Minibinder mutations against a Rhodococcus cyclophilin-like protein

The target is a cyclophilin-like fold protein from Rhodococcus; the sequence shown may be one domain of a longer protein. The binder is an 89-residue minibinder. Every structure and binding outcome on this page is the output of a structure prediction model, not a laboratory measurement, so whether any design really binds is unknown.

Target sequence: MDTRFRAVHVSLSLALVTLAAACSSPPEPTVDDEWDRIRIALIVDGQRLTGTLSDTPAGRDLLAQLPLTLTMTDFGSVEKVAELPTSLSITGAPPGADPAPGGIGYYAPWNDLVLYYGDQSYHDGIVRLGTLDGGVDVIGQHTGDLLVEIEHVGD

Starting binder sequence: MSPAEEVLALIEEAQRYLKEGDDEGLDRIYREIVRIALEHFADQDEEARELLASALAQGEPSVAAQKKFLRRLHRIIGRIKYRQRKAAQ

Predicted structure:
Amino acid sequence: MDTRFRAVHVSLSLALVTLAAACSSPPEPTVDDEWDRIRIALIVDGQRLTGTLSDTPAGRDLLAQLPLTLTMTDFGSVEKVAELPTSLSITGAPPGADPAPGGIGYYAPWNDLVLYYGDQSYHDGIVRLGTLDGGVDVIGQHTGDLLVEIEHVGD
Amino acid sequence: MSPAEEVLALIEEAQRYLKEGDDEGLDRIYREIVRIALEHFADQDEEARELLASALAQGEPSVAAQKKFLRRLHRIIGRIKYRQRKAAQ
Repeated sequence: MDTRFRAVHVSLSLALVTLAAACSSPPEPTVDDEWDRIRIALIVDGQRLTGTLSDTPAGRDLLAQLPLTLTMTDFGSVEKVAELPTSLSITGAPPGADPAPGGIGYYAPWNDLVLYYGDQSYHDGIVRLGTLDGGVDVIGQHTGDLLVEIEHVGD
Repeated sequence: MSPAEEVLALIEEAQRYLKEGDDEGLDRIYREIVRIALEHFADQDEEARELLASALAQGEPSVAAQKKFLRRLHRIIGRIKYRQRKAAQ
């Protein structure tokens, strides 16, 4: 009786060890996306949203201006815009982009930072800067001018 | 030069007048831009139609209102040019 219980437990233990060995495998290097990205936070209507800037000349030039406080206004029903204090380099950027909701863009001809909360077709002059992790609804549901504070997430 | 290319060039000139504080030059270019845009773009783009209707209803715009109009129109023309290129392919 007791020997059969021990044998069954050993068999179950071997199965659990197999699962534990799969779980205990060293994770693959967690390297690629985090190493090339710039983390930011947006304070919007007292809420903290997070996102990532691309490690491009434009993204690095925006990072160099942080922290920022911007009053952003609606452009149509799909984006909030504000003029930046200093222009961004567009070196290496394609002539335009097709941003999605949650995208962070730059409209170089007017030096505008853009937060997208709706779908938009391709526009000449838009440069991709990054994306928000979430909270796009906070931006899109706000009517009128939106105060946005942008900061680098220190690490 | 297409009407879209002409308006983009005029907007760049308007941006110089804005930077220089030349309100008379800005007003002249703004009126020309509105005239061209009304003739060529109001039927091509719903946002252009709405922007132009609002501008015409306002009467004499401030410099700030002219700047806001030019920023919005610039974006719309970029979209119009893209659609025209895509349709030609």

The site on the target combines strand residues (Thr73, Phe75, Glu79, Val81, Glu83, Tyr107, Asp112 and Ile126) with loop residues (Gly76, Pro109, Trp110 and the stretch from Gln120 to Asp124). It therefore offers exposed aromatic rings with several acidic groups around them. The binder meets it with two helices. From helix 1, Ile11, Gln15 and Leu18 pack on target Trp110. Helix 4 supplies the rest: Lys67, Leu70, Arg71 and His74 also pack against Trp110, Arg72 and Arg75 lie on Phe75, and Arg79, Tyr82 and Arg85 reach His123, Tyr122 and Asp124 in turn.

Each candidate below is built on the best design so far and compared with it.

1. The first candidate carries Lys67Ala on helix 4 of the binder. Lys67 forms a salt bridge with target Glu83 and packs on Trp110. Predicted binding is essentially unchanged, and the starting design stays in place. Ala67 makes only slight contact with Trp110, but the binder's Arg71 now forms a salt bridge with Glu83, which may offset part of the lost charge.

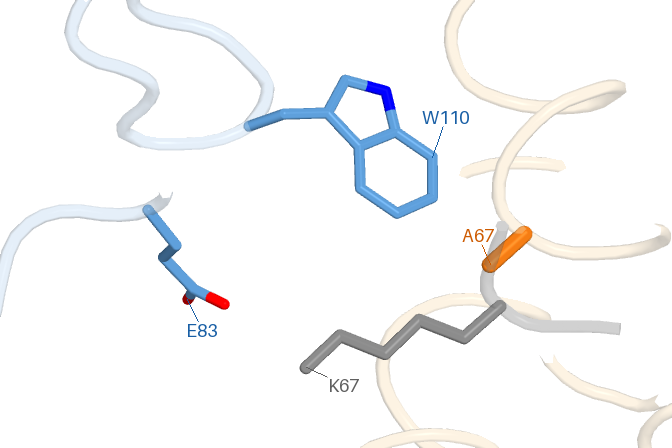
Lys67Ala in the binder, with the old side chain in gray, the new one in orange and target residues Glu83 and Trp110 in blue. In every panel, a dashed line is a polar contact in that particular model; the text follows the consensus of the predictions, so the two can differ.

2. This candidate combines two helix 4 mutations, Lys68Met and Arg83Leu. Neither original residue has a steady contact with the target. The pair is predicted to bind more tightly and becomes the best design so far. Met68 now packs on target Phe75, a plausible benefit of swapping a charged side chain for a hydrophobic one, while Leu83 still touches nothing steadily. The mutations are not tested apart, so the credit cannot be divided.

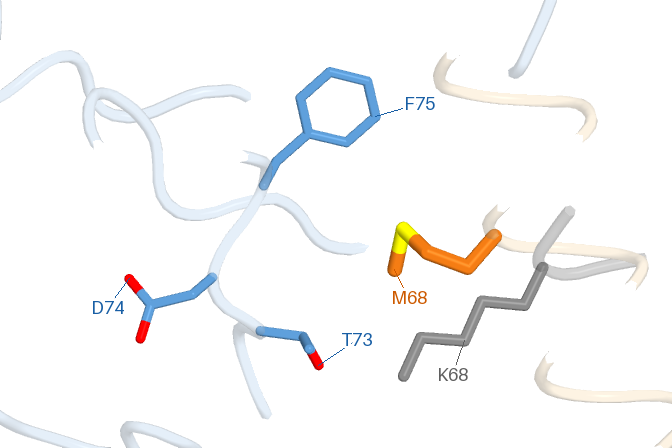
Lys68Met in the binder, near target residues Thr73, Asp74 and Phe75.

3. Arg85Lys sits near the end of helix 4, where Arg85 forms a salt bridge with target Asp124. The candidate is predicted to bind more weakly, so Arg85 is kept. Lys85 has no steady contact with the target, even though the positive charge is preserved. Lysine's different size and shape may leave it less able to hold this salt bridge. Arg71 also loses its packing on Phe75.

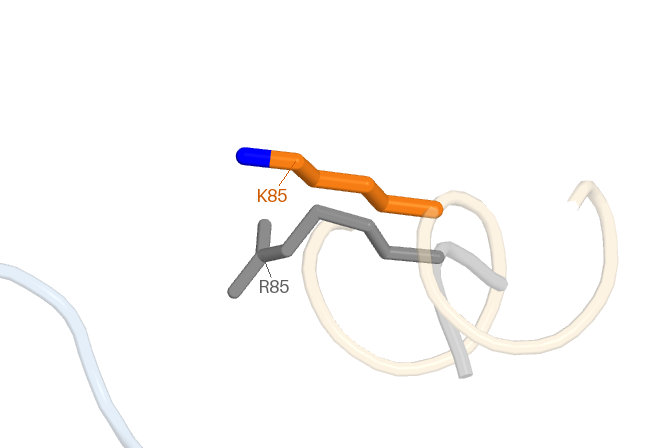
Arg85Lys in the binder, with the old binder laid onto the new pose and no target residue close enough to be drawn.

4. Position 67 returns with Lys67Asn, again replacing the side chain that pairs with target Glu83 and packs on Trp110. Predicted binding is greatly reduced, and the mutation is dropped. Asn67 hardly meets Trp110, and Arg71 takes over the salt bridge with Glu83, just as it does with Ala67. That takeover is evidently not enough here, and the contacts do not explain why asparagine fares so much worse than alanine.

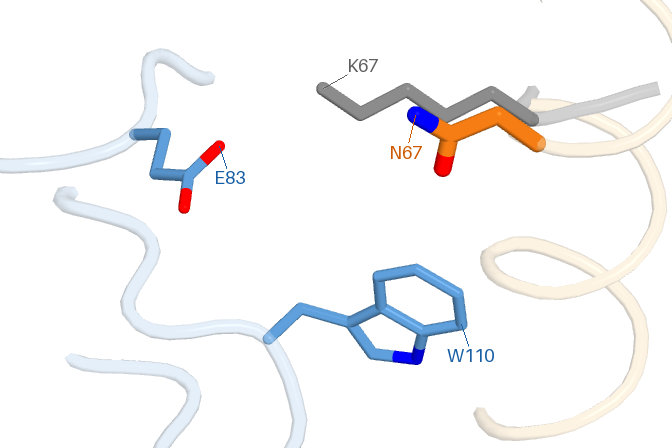
Lys67Asn in the binder, beside target residues Glu83 and Trp110.

5. Leu70Met changes one hydrophobic side chain for another in the middle of helix 4, where Leu70 packs on target Trp110. This candidate is predicted to bind more tightly, and Met70 is carried forward. The new residue packs on the same tryptophan, so the contacts show no new partner. Methionine's longer, more flexible side chain may simply suit the broad aromatic surface better.

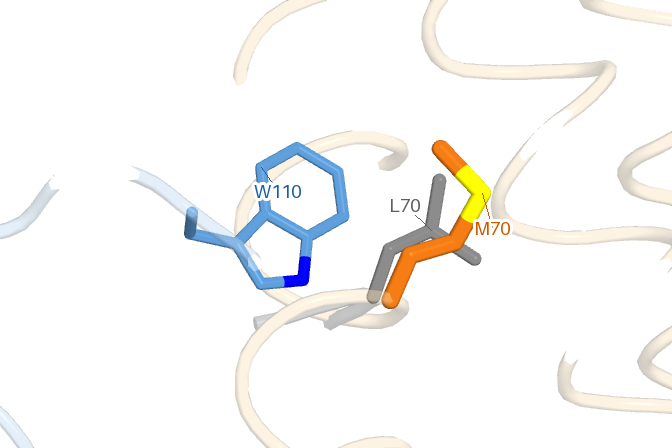
Leu70Met in the binder, against target residue Trp110.

6. On helix 1, Gln15Asn shortens a side chain while keeping its amide group. Gln15 hydrogen-bonds to the backbone of target Pro109 and packs on Trp110. Predicted binding falls sharply, and Gln15 remains. The model does not place this complex with confidence, so no new contacts can be read from it. A likely reason is that asparagine is too short to do both jobs.

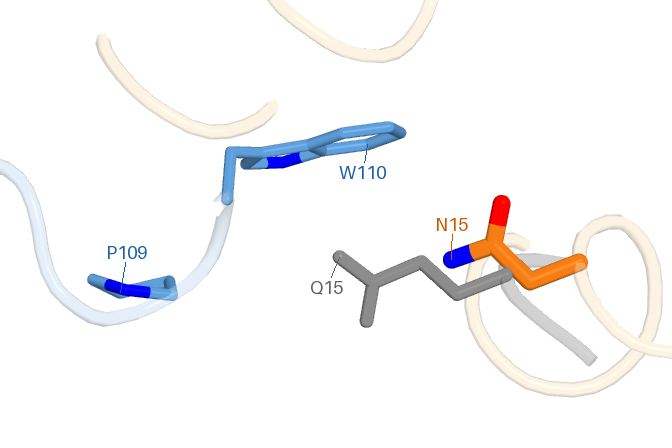
Gln15Asn in the binder, near target residues Pro109 and Trp110.

7. Two helix 4 mutations come together here, Arg75Ala and Gly78Thr. Arg75 packs on target Phe75, Tyr107 and Ile126, forms a salt bridge with Glu79, and hydrogen-bonds with Tyr107 through its backbone; Gly78 only grazes Asp124. The candidate is predicted to bind much more weakly, and neither mutation is kept. Its pose is too uncertain to interpret. Losing the large side chain at position 75 may matter, but the pair does not show which mutation does the harm.

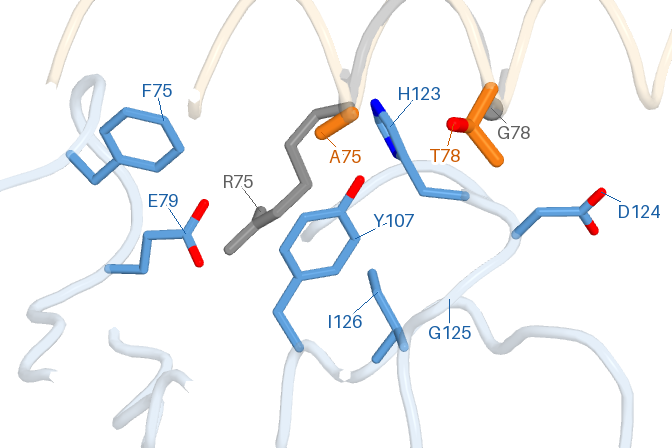
Arg75Ala and Gly78Thr in the binder, near target residues Phe75, Glu79, Tyr107, His123, Asp124, Gly125 and Ile126.

8. Arg75Ser tests position 75 alone, replacing the same large, charged residue with a small polar one. Predicted binding is again greatly reduced, and Arg75 stays. Ser75 keeps the backbone hydrogen bond with target Tyr107, and Gly78 gains a backbone-to-backbone hydrogen bond with Asp124. What disappears is the side chain's packing and its salt bridge with Glu79. The likely problem is that serine is too small to cover this patch.

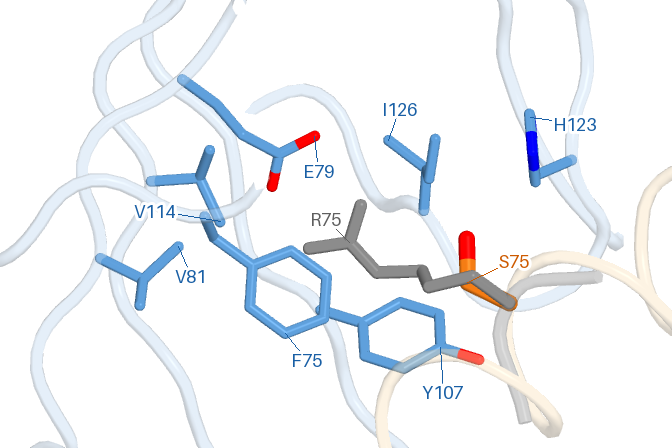
Arg75Ser in the binder, near target residues Phe75, Glu79, Val81, Tyr107, Val114, His123 and Ile126.

9. Met70His places a polar ring where Met70 packs on target Trp110. The candidate is predicted to bind far more weakly than the best design so far, which keeps Met70. There is no reliable pose from which to read the new contacts. Histidine's polarity may suit this spot poorly, since leucine and methionine, both hydrophobic, pack there.

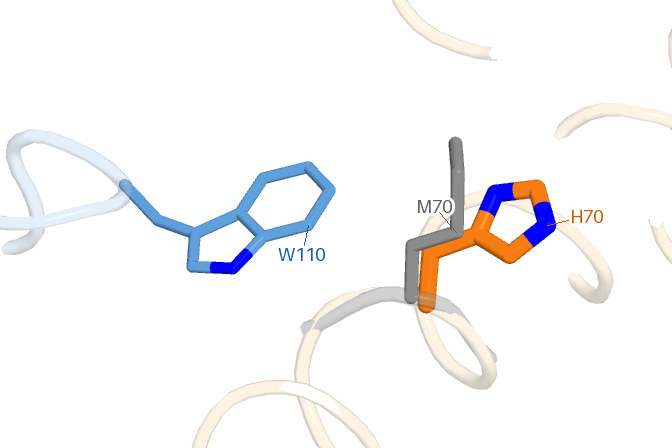
Met70His in the binder, against target residue Trp110.

10. Tyr82Met and Arg85Leu are made together toward the end of helix 4. Tyr82 packs on target Tyr122, and Arg85 forms a salt bridge with Asp124. Predicted binding drops by a wide margin, and both mutations are discarded. Met82 touches Tyr122 and Asp124 only lightly, and Leu85 finds no steady partner. Arg79 also loses its packing on His123. Losing an aromatic ring and a charge probably hurts, though the shares cannot be separated.

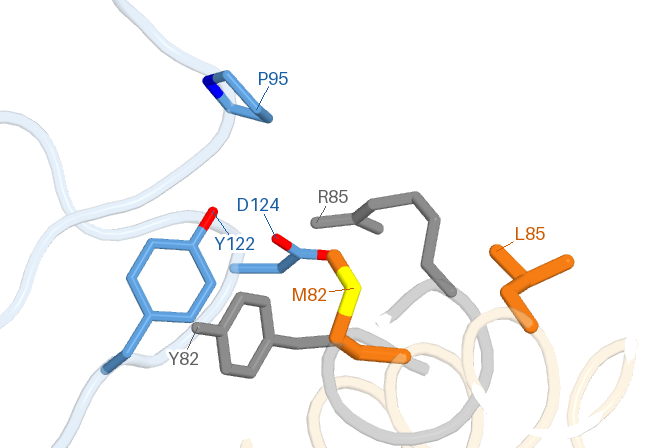
Tyr82Met and Arg85Leu in the binder, near target residues Pro95, Tyr122 and Asp124.

11. Tyr82Leu changes only the tyrosine that packs on target Tyr122. It is predicted to bind more weakly, and Tyr82 is retained. Leu82 makes only a marginal contact with Tyr122. Nearby, the backbone hydrogen bonds of His74 and Arg75 with Tyr107 are lost, as is Arg79's packing on His123, while Arg75's backbone gains a hydrogen bond with His123. Leucine, smaller and not aromatic, probably covers Tyr122 less well.

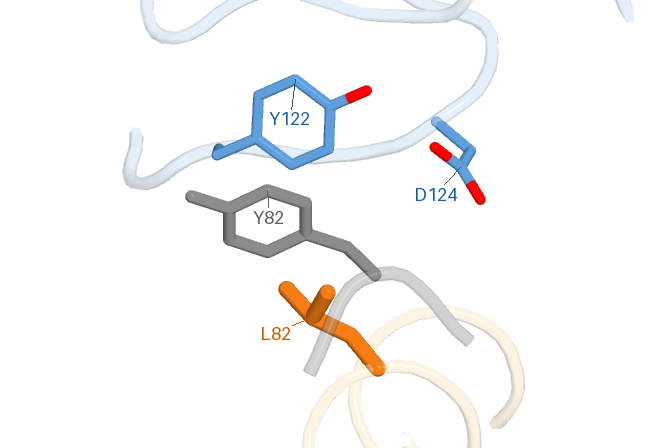
Tyr82Leu in the binder, near target residues Tyr122 and Asp124.

12. Arg71Gln removes a positive charge from helix 4. Arg71 packs on target Phe75 and Trp110 and forms a salt bridge with Asp112. Predicted binding is reduced, so the arginine stays. Gln71 still packs on both aromatic residues, but the salt bridge is gone. Because glutamine is uncharged, the lost pairing with Asp112 is the likeliest cause.

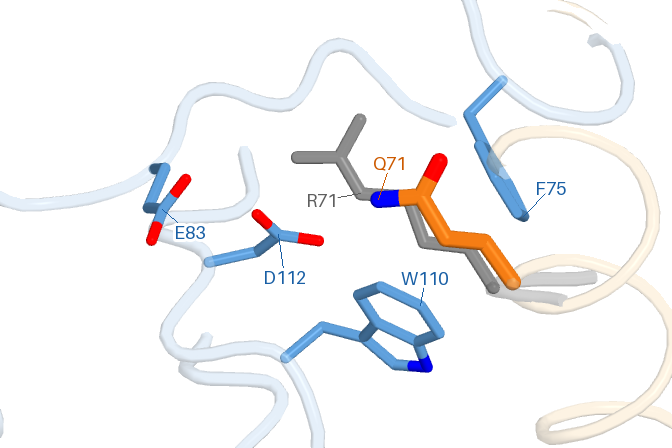
Arg71Gln in the binder, near target residues Phe75, Glu83, Trp110 and Asp112.

13. Tyr82Trp keeps an aromatic side chain at position 82 but makes it larger and removes the hydroxyl. The original tyrosine packs on target Tyr122. This candidate is predicted to bind more weakly, leaving the best design so far as it was. Trp82 still packs on Tyr122, so the contacts do not account for the loss; the extra bulk may be hard to fit.

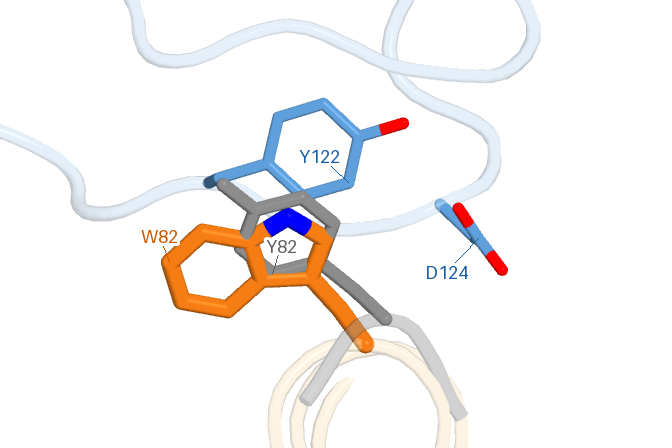
Tyr82Trp in the binder, near target residues Tyr122 and Asp124.

14. Arg75Leu swaps the large charged residue for a hydrophobic one. Arg75 packs on target Phe75, Tyr107 and Ile126, has a salt bridge with Glu79, and hydrogen-bonds with Tyr107 through its backbone. Predicted binding is improved, and Leu75 joins the best design so far. It gives up the salt bridge but keeps the packing and the backbone hydrogen bond, and adds contact with His123. A hydrophobic side chain of this size probably suits the mostly nonpolar patch.

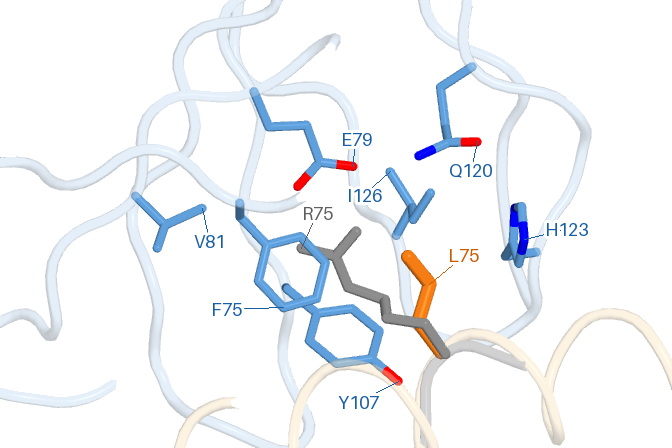
Arg75Leu in the binder, near target residues Phe75, Glu79, Val81, Tyr107, Gln120, His123 and Ile126.

15. Gln15Lys on helix 1 is paired with Gln44Lys on helix 2. Gln15 hydrogen-bonds to the backbone of target Pro109 and packs on Trp110, whereas Gln44 has no steady contact. Predicted binding is about the same, and neither mutation is adopted. Lys15 preserves both of the glutamine's contacts, and Lys44 remains without a partner. A long polar side chain at position 15 seems able to do the work with or without a charge.

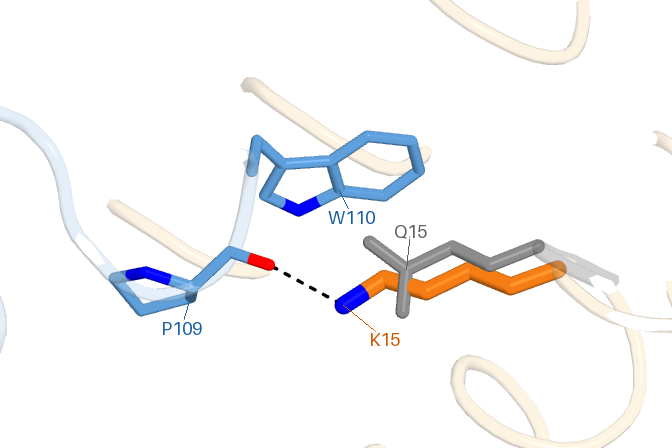
Gln15Lys in the binder, near target residues Pro109 and Trp110.

16. Tyr82Ala cuts the tyrosine that packs on target Tyr122 down to a very small side chain. Predicted binding is greatly reduced, and Tyr82 is kept. Ala82 still registers as packing on Tyr122, so the listed contacts understate the change. The likely reason is the loss of most of the side chain's bulk and its aromatic ring.

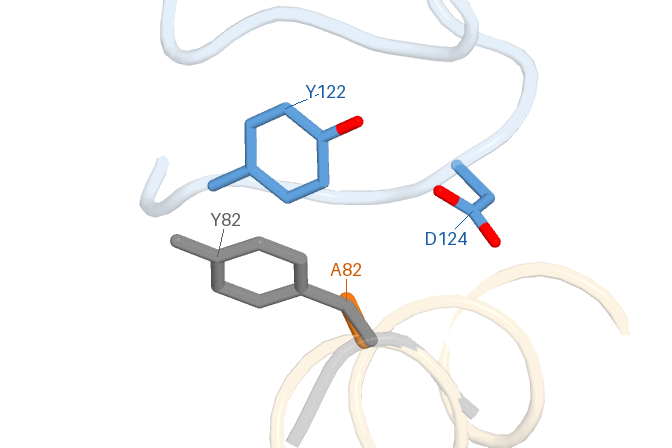
Tyr82Ala in the binder, near target residues Tyr122 and Asp124.

The best design overall is candidate 14, which combines Lys68Met, Arg83Leu, Leu70Met and Arg75Leu. It is predicted to bind far more tightly than the starting design, and its modelled interface is confident.

Final binder sequence: MSPAEEVLALIEEAQRYLKEGDDEGLDRIYREIVRIALEHFADQDEEARELLASALAQGEPSVAAQKMFMRRLHLIIGRIKYLQRKAAQ

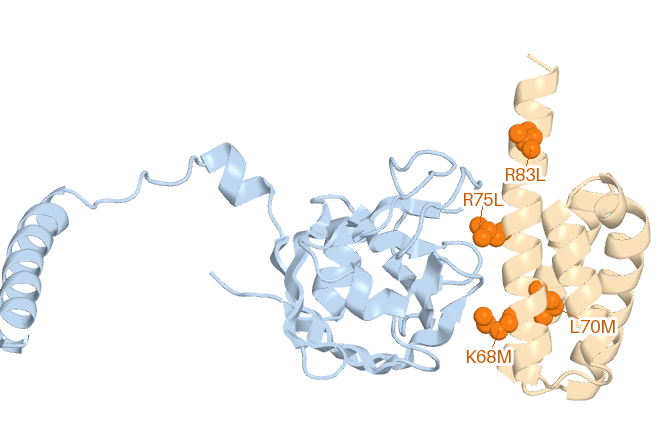
The whole final complex, with the target in pale blue, the binder in pale orange and the side chains that differ from the start as orange spheres.

What this target wants from a binder, as far as the predictions show, is a helix that lays hydrophobic side chains over its aromatic surface and keeps positive charges for its acidic edge. At position 70, facing Trp110, they favor methionine over leucine and strongly disfavor histidine. At position 75, over Phe75, Tyr107 and Ile126, they favor leucine over arginine and count heavily against serine; alanine also does badly, though only alongside Gly78Thr. Met68 on Phe75 looks helpful, but it is never separated from Arg83Leu.

The charged positions call for more care. Arg71, paired with Asp112, is favored over glutamine, and Arg85, paired with Asp124, over lysine. Not every salt bridge is essential: leucine at 75 does better without the one to Glu79, and alanine at 67 costs little, although asparagine there costs a great deal. At position 15, a side chain long enough to reach the backbone of Pro109 is favored, whether glutamine or, tested with Gln44Lys, lysine. At position 82, tyrosine is favored over leucine, tryptophan and alanine, so neither bulk nor an aromatic ring is enough by itself.

Ile11, Leu18, Arg72, His74 and Arg79 also touch the target but are never varied, so their importance remains open. The main things to avoid are small or short side chains at positions 15, 75 and 82, and a polar ring against Trp110 at position 70.